Engineer: The target is a response regulator from Deinococcus.

Target sequence: MLMRMAEALYWSPSQTRALRWGAYLHDIGKIAIPDVVLLKPGALDAGEWAVMRSHVSEGLHFVAALGFLPATALEVVRDHHERWNGQGYPAGKVGCEISLAGRLFALCDVYDALTSKRPYKAAWTAEAALCEIAGQAGRHFDPVLTGVFVELLACETGRLD

Starting minibinder: GRRDDRALEKAEELFEELFRFIKRLLRSGDGDARFRGFHKESARDLLKKLAKLADRFKRAMRQ

Folding the sequences together gives this model.
């Protein structure tokens, strides 16, 4: 879905590659999270959550230190937990303060998480995932990008004869 | 064009493969409520190799 969204927004091949690299690396900072927090089987308390959220800044520090990654890749790592309504982290960015790459990635990341089978979660149907994502337009997600996302998936699901 | 475009393309392909492998390694840590199965030591070793490769790449780009 990420590449399809980039194509629909007329991103160049180099911008699309940068977005994809950011997507691959977005959670790299988890290697810096202590095992007692990262691997905790139950709910995290407020202090443990603060430690867990630090994977964003730890990841950004690492990928920036590589010294060759394009800005778009760094933007994904930095912004991938920001929410359109300002209730995200680490900065609590609102609306367009969130990079376009971060706003675009958030839709695809949540869609992939909802539609993927996990040991503790059955995969959602594409329709159920779209309904959830559309219901979060203007809250979790950029409302304009959500509209594009929904249209792209609706075209896919209706095409084969 | 600009010096060795073929070498740059090959380097980008190598980084693409490496980054995809990193994603898979981190996702195995997420596969059981995000916390089970994560292989931190393997991830750290891979990151050391990535840092060394990045340094070699940056050195080559200065020439």
């Amino acid at each position: 879905m990420l590449m399809r969204m980039a194509e629909a927004l007329y991103w160049s091949p180099s911008q699309t590659r940068a977005l994809r690299w950011g997507a691959y690396l977005h959670d790299i900072g988890k290697i810096a999270i202590p095992d007692v927090v990262l691997l905790k089987p139950g709910a995290l308390d407020a202090g443990e959550w603060a430690v867990m959220r630090s994977h964003v800044s730890e990841g950004l520090h690492f990928v920036a230190a590589l010294g060759f990654l394009p800005a778009t890749a760094l933007e994904v790592v930095r912004d991938h937990h920001e929410r359109w309504n300002g209730q995200g982290y680490p900065a609590g960015k609102v609306g367009c303060e969130i990079s376009l790459a971060g706003r675009l990635f958030a839709l695809c990341d949540v869609y992939d998480a909802l539609t993927s089978k996990r040991p503790y979660k059955a995969a959602w149907t594409a329709e159920a995932a779209l309904c959830e994502i559309a219901g979060q337009a203007g809250r979790h997600f950029d409302p304009v990008l959500t509209g594009v996302f929904v249209e792209l998936l609706a075209c896919e699901t209706g095409r084969l004869d | 064009g600009r010096r060795d475009d073929r070498a740059l393309e090959k380097a980008e392909e190598l980084f693409e493969e490496l980054f995809r492998f990193i994603k898979r390694l981190l996702r195995s840590g997420d596969g059981d409520a995000r916390f089970r199965g994560f292989h931190k030591e393997s991830a750290r070793d891979l990151l050391k190799k990535l840092a060394k490769l990045a340094d070699r790449f940056k050195r080559a780009m200065r020439q």

Analyst: Every structure and outcome here is a model's prediction, not an experimental measurement.

Engineer: The first mutant changes the binder's E to R at position 12 and E to D at 16. Is predicted binding better, worse or the same?

Analyst: Far worse, with no reliable placement on the target. In the starting design's first helix, E12 forms a salt bridge with target R17, and E16 with target R20. Reversing one charge and shortening the other side chain probably disrupts that pairing. The start remains the working design.

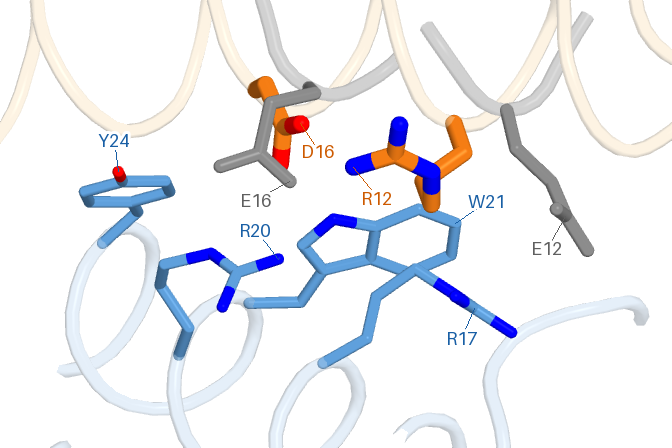
Edits E to R at 12 and E to D at 16 are overlaid on the earlier pose near target R17, R20, W21 and Y24, with old side chains gray, new ones orange and target residues blue. Dashes in these pictures mark polar contacts in a single prediction; the text goes by what most predictions agree on, which may be fewer bonds.

Engineer: Tell me whether A to L at position 33 with K to L at 58 helps or hurts.

Analyst: It hurts predicted binding badly. Binder A33 has no steady contact, while K58 hydrogen-bonds to the backbone of target L66. Leucine's side chain cannot make that bond, but the mutant's pose is uncertain and either edit could be responsible.

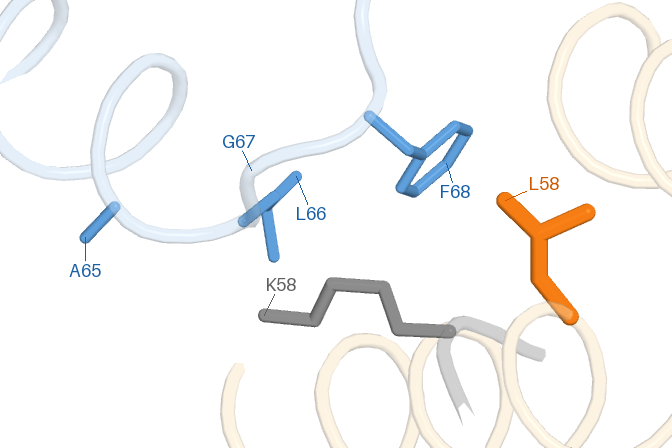
The K to L edit at 58 appears beside target L66, G67 and F68.

Engineer: I only have budget for improvements. Does E to V at position 12 with I to M at 22 qualify?

Analyst: It doesn't; predicted binding drops steeply, and no dependable complex emerges. Valine cannot keep the salt bridge to target R17, and methionine may fit differently where binder I22 rests against target L25 and I28.

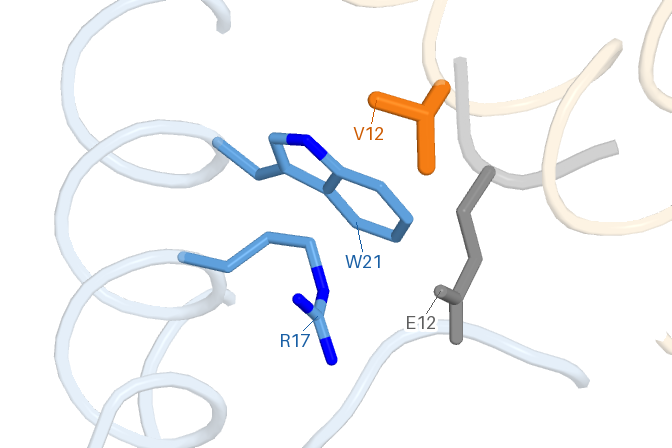
The E to V edit at 12 is overlaid on the earlier pose near target R17 and W21.

Engineer: Does D to E at position 32 with K to F at 58 leave affinity intact?

Analyst: No, predicted affinity drops sharply, and the pose is unresolved. D32, in the binder's loop, hydrogen-bonds to target Y120, and a longer acid might overshoot. Phenylalanine also lacks lysine's donor for the backbone of target L66.

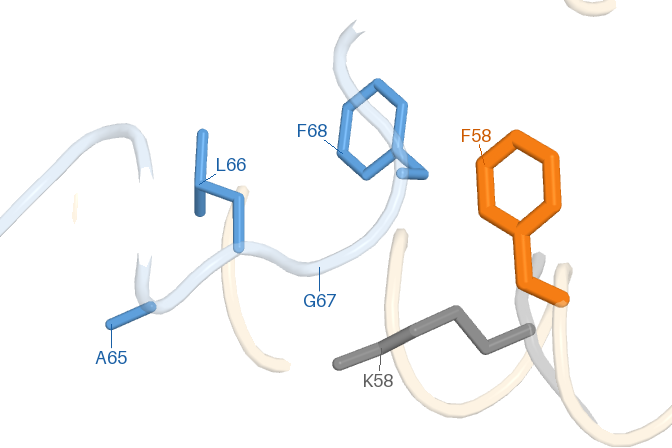
The K to F edit at 58 appears with target L66, G67 and F68.

Engineer: What happens to affinity with R to N at position 20 and R to Y at 36?

Analyst: It is predicted to fall. Binder R20 hydrogen-bonds to target Y24, and binder R36 grazes target Y120; neither replacement holds a steady contact. The binder shifts, with its E12 replacing E16 as the partner of target R20. Losing arginine's reach to target Y24 may contribute.

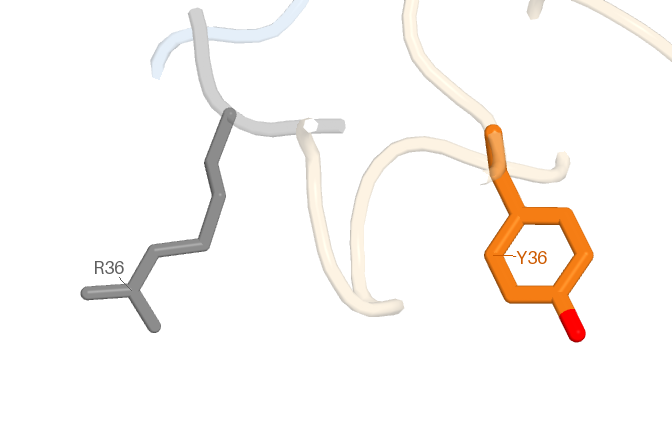
The R to Y edit at 36 is shown with the old binder overlaid on the new pose.

Engineer: True or false: L to I at position 50 with K to R at 58 would outperform the working design.

Analyst: False, it is predicted to underperform badly, with no trustworthy pose. Binder L50 lies against target F62 and L66, and binder K58 bonds to that leucine's backbone. Both edits preserve chemical character, so shape may matter here.

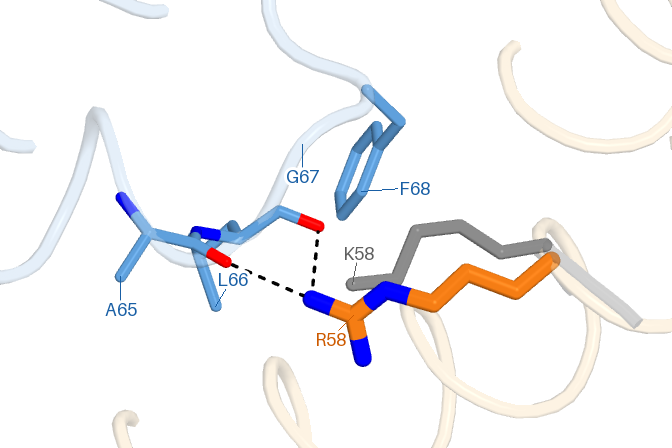
The K to R edit at 58 appears near target L66, G67 and F68.

Engineer: Is E to N at position 16 with R to K at 44 better, worse or the same?

Analyst: Far worse in the prediction, which cannot place it reliably. Binder E16 pairs with target R20 and hydrogen-bonds to target W21 and Y24, whereas binder R44 only brushes target I31. That makes the shorter, neutral asparagine the likelier cause.

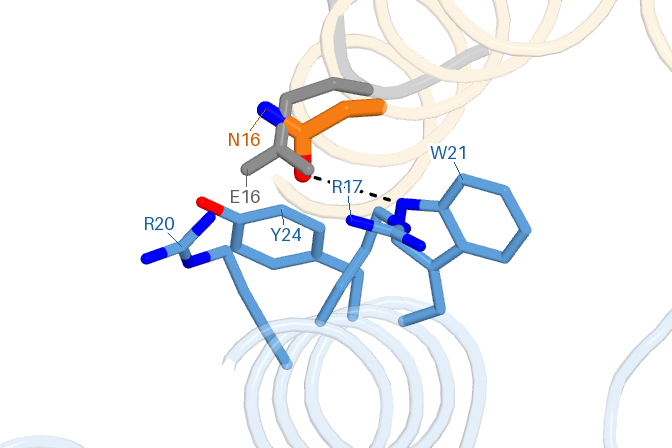
The E to N edit at 16 appears with target R17, R20, W21 and Y24.

Engineer: Tell me whether F to W at position 15 with A to P at 33 leaves binding better or worse.

Analyst: Much worse, as modelled, with no settled pose. Binder F15 sits against target W21 and F68, where tryptophan may be too bulky. Proline could also disturb the binder's second helix.

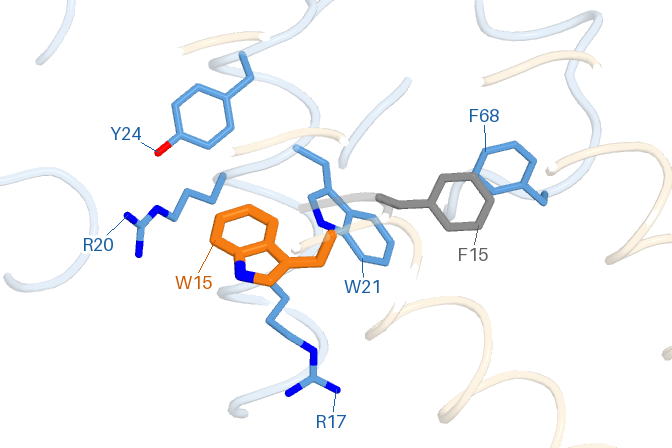
The F to W edit at 15 appears near target W21, Y24 and F68.

Engineer: Does F to M at position 15 with L to D at 26 earn a place in my budget?

Analyst: It does; predicted binding goes up, making this the working design. Binder M15 keeps target W21 and F68 and adds Y24 and L25, perhaps because it is flexible. Binder position 26 trades contact with target I28 for a salt bridge to target K30, despite the like charge of target D27 nearby. The pose shifts too, moving target R20's salt bridge from binder E16 to E12. Neither edit can be credited alone.

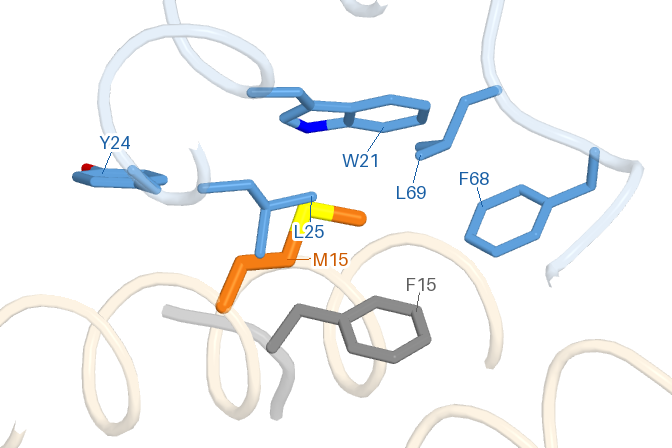
The F to M edit at 15 appears near target W21, Y24, L25 and F68, with the old binder overlaid on the new pose.

Engineer: Does affinity survive E to K at position 12 with D to Y at 30?

Analyst: No, predicted affinity plunges, leaving no reliable pose. Binder D30 only skims target P119, but binder E12 now pairs with target R20 and hydrogen-bonds to target W21. Lysine would probably repel that arginine.

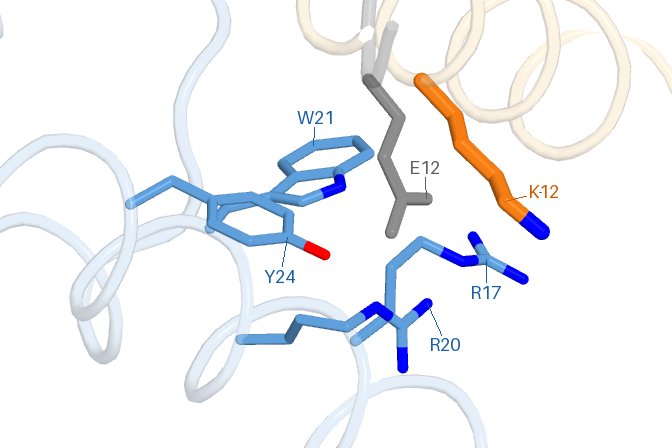
The E to K edit at 12 is overlaid on the earlier pose near target R20, W21 and Y24.

Engineer: What happens with R to N at position 27 and L to F at 47?

Analyst: Predicted affinity holds about steady, so the working design stays. Binder N27 grazes target P119, where arginine had no steady partner. Binder F47 keeps leucine's contact with target F62 and adds I28 and L66. This hydrophobic patch seems to accommodate a ring, without a net gain for the pair.

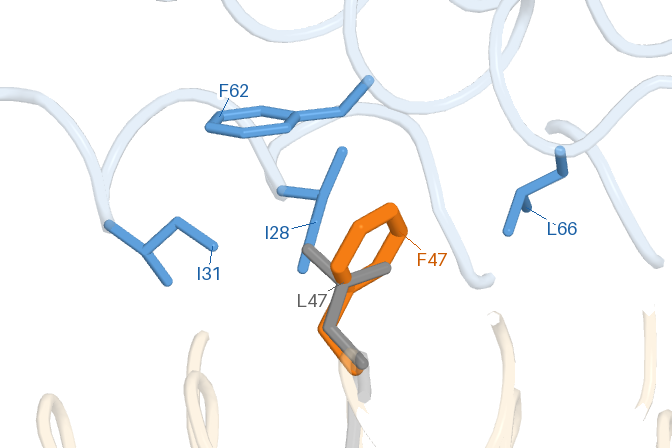
The L to F edit at 47 appears with target I28, I31, F62 and L66.

Engineer: True or false: E to D at position 16 with F to V at 19 would beat the working design.

Analyst: False, it is expected to trail far behind. Binder E16 and F19 both lean on target Y24. Shorter side chains may fail to reach that ring, though there is no dependable pose to confirm it.

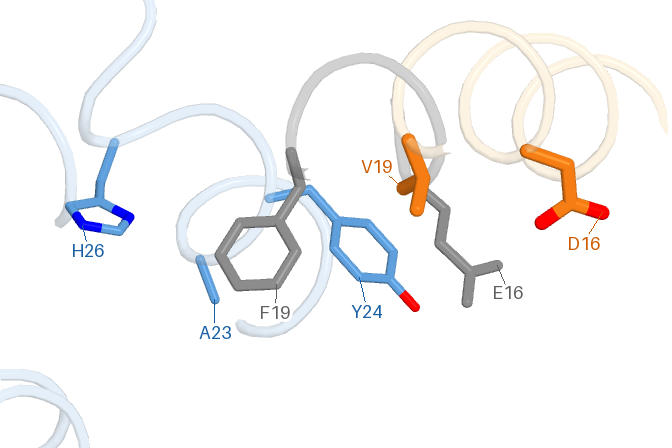
Edits E to D at 16 and F to V at 19 are overlaid on the earlier pose near target A23, Y24 and H26.

Engineer: Is D to H at position 30 with A to H at 43 better, worse or the same?

Analyst: Far worse, by prediction. Binder position 30 swaps a faint contact with target P119 for one with Y120, and binder H43 presses on target I31, which alanine only brushed. Binder R44 loses its hydrogen bond to that isoleucine's backbone. Crowding is possible, but other contacts come and go, leaving the cause unclear.

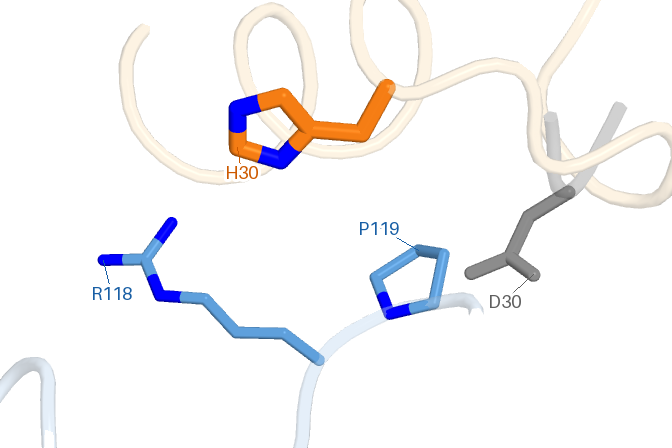
The D to H edit at 30 appears near target R118 and P119, with the old binder overlaid on the new pose.

Engineer: Tell me whether E to K at position 12 with L to K at 18 helps or hurts.

Analyst: It hurts predicted binding severely, and the placement is uncertain. Lysine again replaces the acid facing target R20, while the other edit puts a charge where binder L18 meets the hydrophobic target I28. Both look unfavorable.

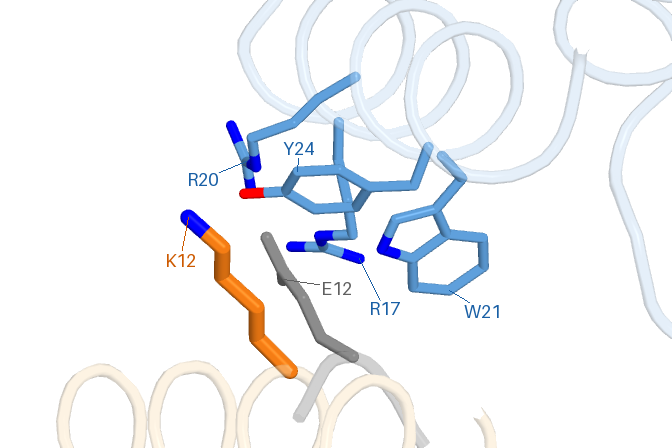
The E to K edit at 12 is laid onto the earlier pose beside target R17, R20 and W21.

Engineer: Does R to Y at position 36 with L to W at 50 qualify for the budget?

Analyst: It doesn't; computed binding goes far down. Binder Y36 keeps target L39 and adds L38, while binder W50 keeps target L66 and F68 and adds L25. Binder A54 loses target L66, hinting at crowding, but the contacts don't explain so large a drop.

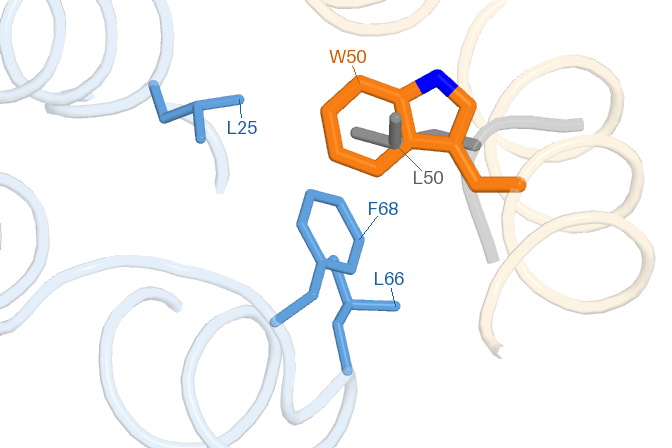
The L to W edit at 50 appears with target L25, L66 and F68.

Engineer: Does F to Y at position 19 with G to R at 37 leave affinity unchanged?

Analyst: No, predicted affinity increases, and this becomes the working design. Binder Y19 lies against target Y24, as phenylalanine did. Where glycine had no steady contact, binder R37 forms a salt bridge with target D35 and rests on target L39. Binder R36 also gains a hydrogen bond to target L38's backbone. The new charge pair is a plausible cause, though it isn't isolated.

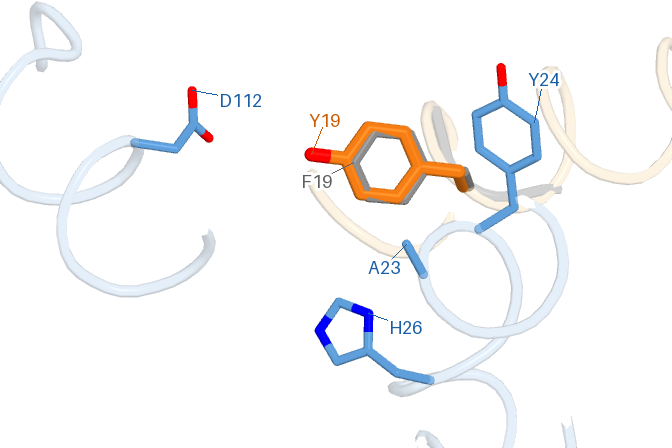
The F to Y edit at 19 appears with target A23, Y24, H26 and D112.

Engineer: What happens to affinity with G to H at position 29 and F to Y at 57?

Analyst: It is predicted to fall steeply. Binder H29 loses glycine's light contacts with target P119 and Y120, and binder Y57 still meets target F68, but in a different overall pose. The loop may need glycine's flexibility, or the added hydroxyl may suit a hydrophobic patch poorly.

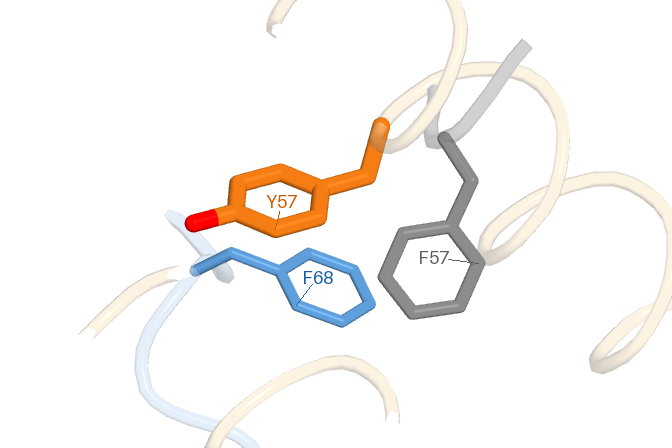
The F to Y edit at 57 appears beside target F68, with the old binder overlaid on the new pose.

Engineer: Which design comes out best overall?

Analyst: The one carrying F to M at position 15, F to Y at 19, L to D at 26 and G to R at 37. It is predicted to bind far better than the start, with a confidently modelled interface.

Final sequence: GRRDDRALEKAEELMEELYRFIKRLDRSGDGDARFRRFHKESARDLLKKLAKLADRFKRAMRQ

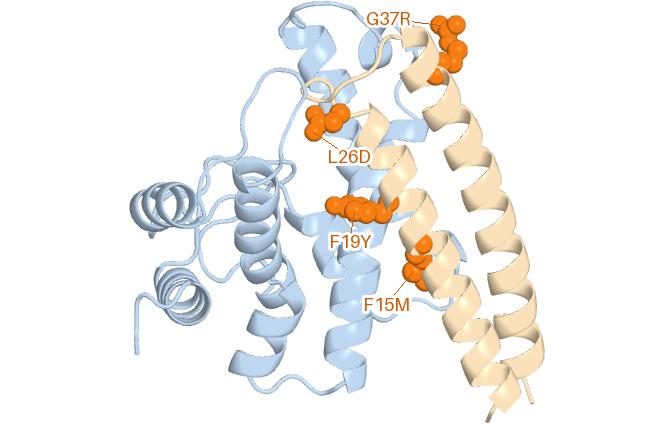
The final complex shows the target in pale blue, the binder in pale orange and the changed side chains as orange spheres.

Engineer: So what does this target want from a binder?

Analyst: The predictions favor hydrophobic packing bordered by matched charges. On the binder's first helix, that means an acid at 12 for target R20, flexible methionine at 15 among target W21, Y24, L25 and F68, and glutamate at 16 with an aromatic at 19 against target Y24. Aliphatic side chains at 18 and 22 cover target I28. On the second helix, nonpolar L47, L50, A54 and F57 cover target F62, L66 and F68.

Around these, the final model pairs binder K23 with target D112, binder D26 with target R118 rather than its earlier partner K30, and binder R37 and K40 with target D35. Binder R27, R36 and R44 hydrogen-bond to the target's backbone.

The predictions disfavor removing the acid at binder position 12, shortening 16, replacing lysine at 58, or enlarging 15, 43 or 50. Each warning rests on paired edits, so individual blame is tentative. Extra contacts alone are no reason to expect tighter binding.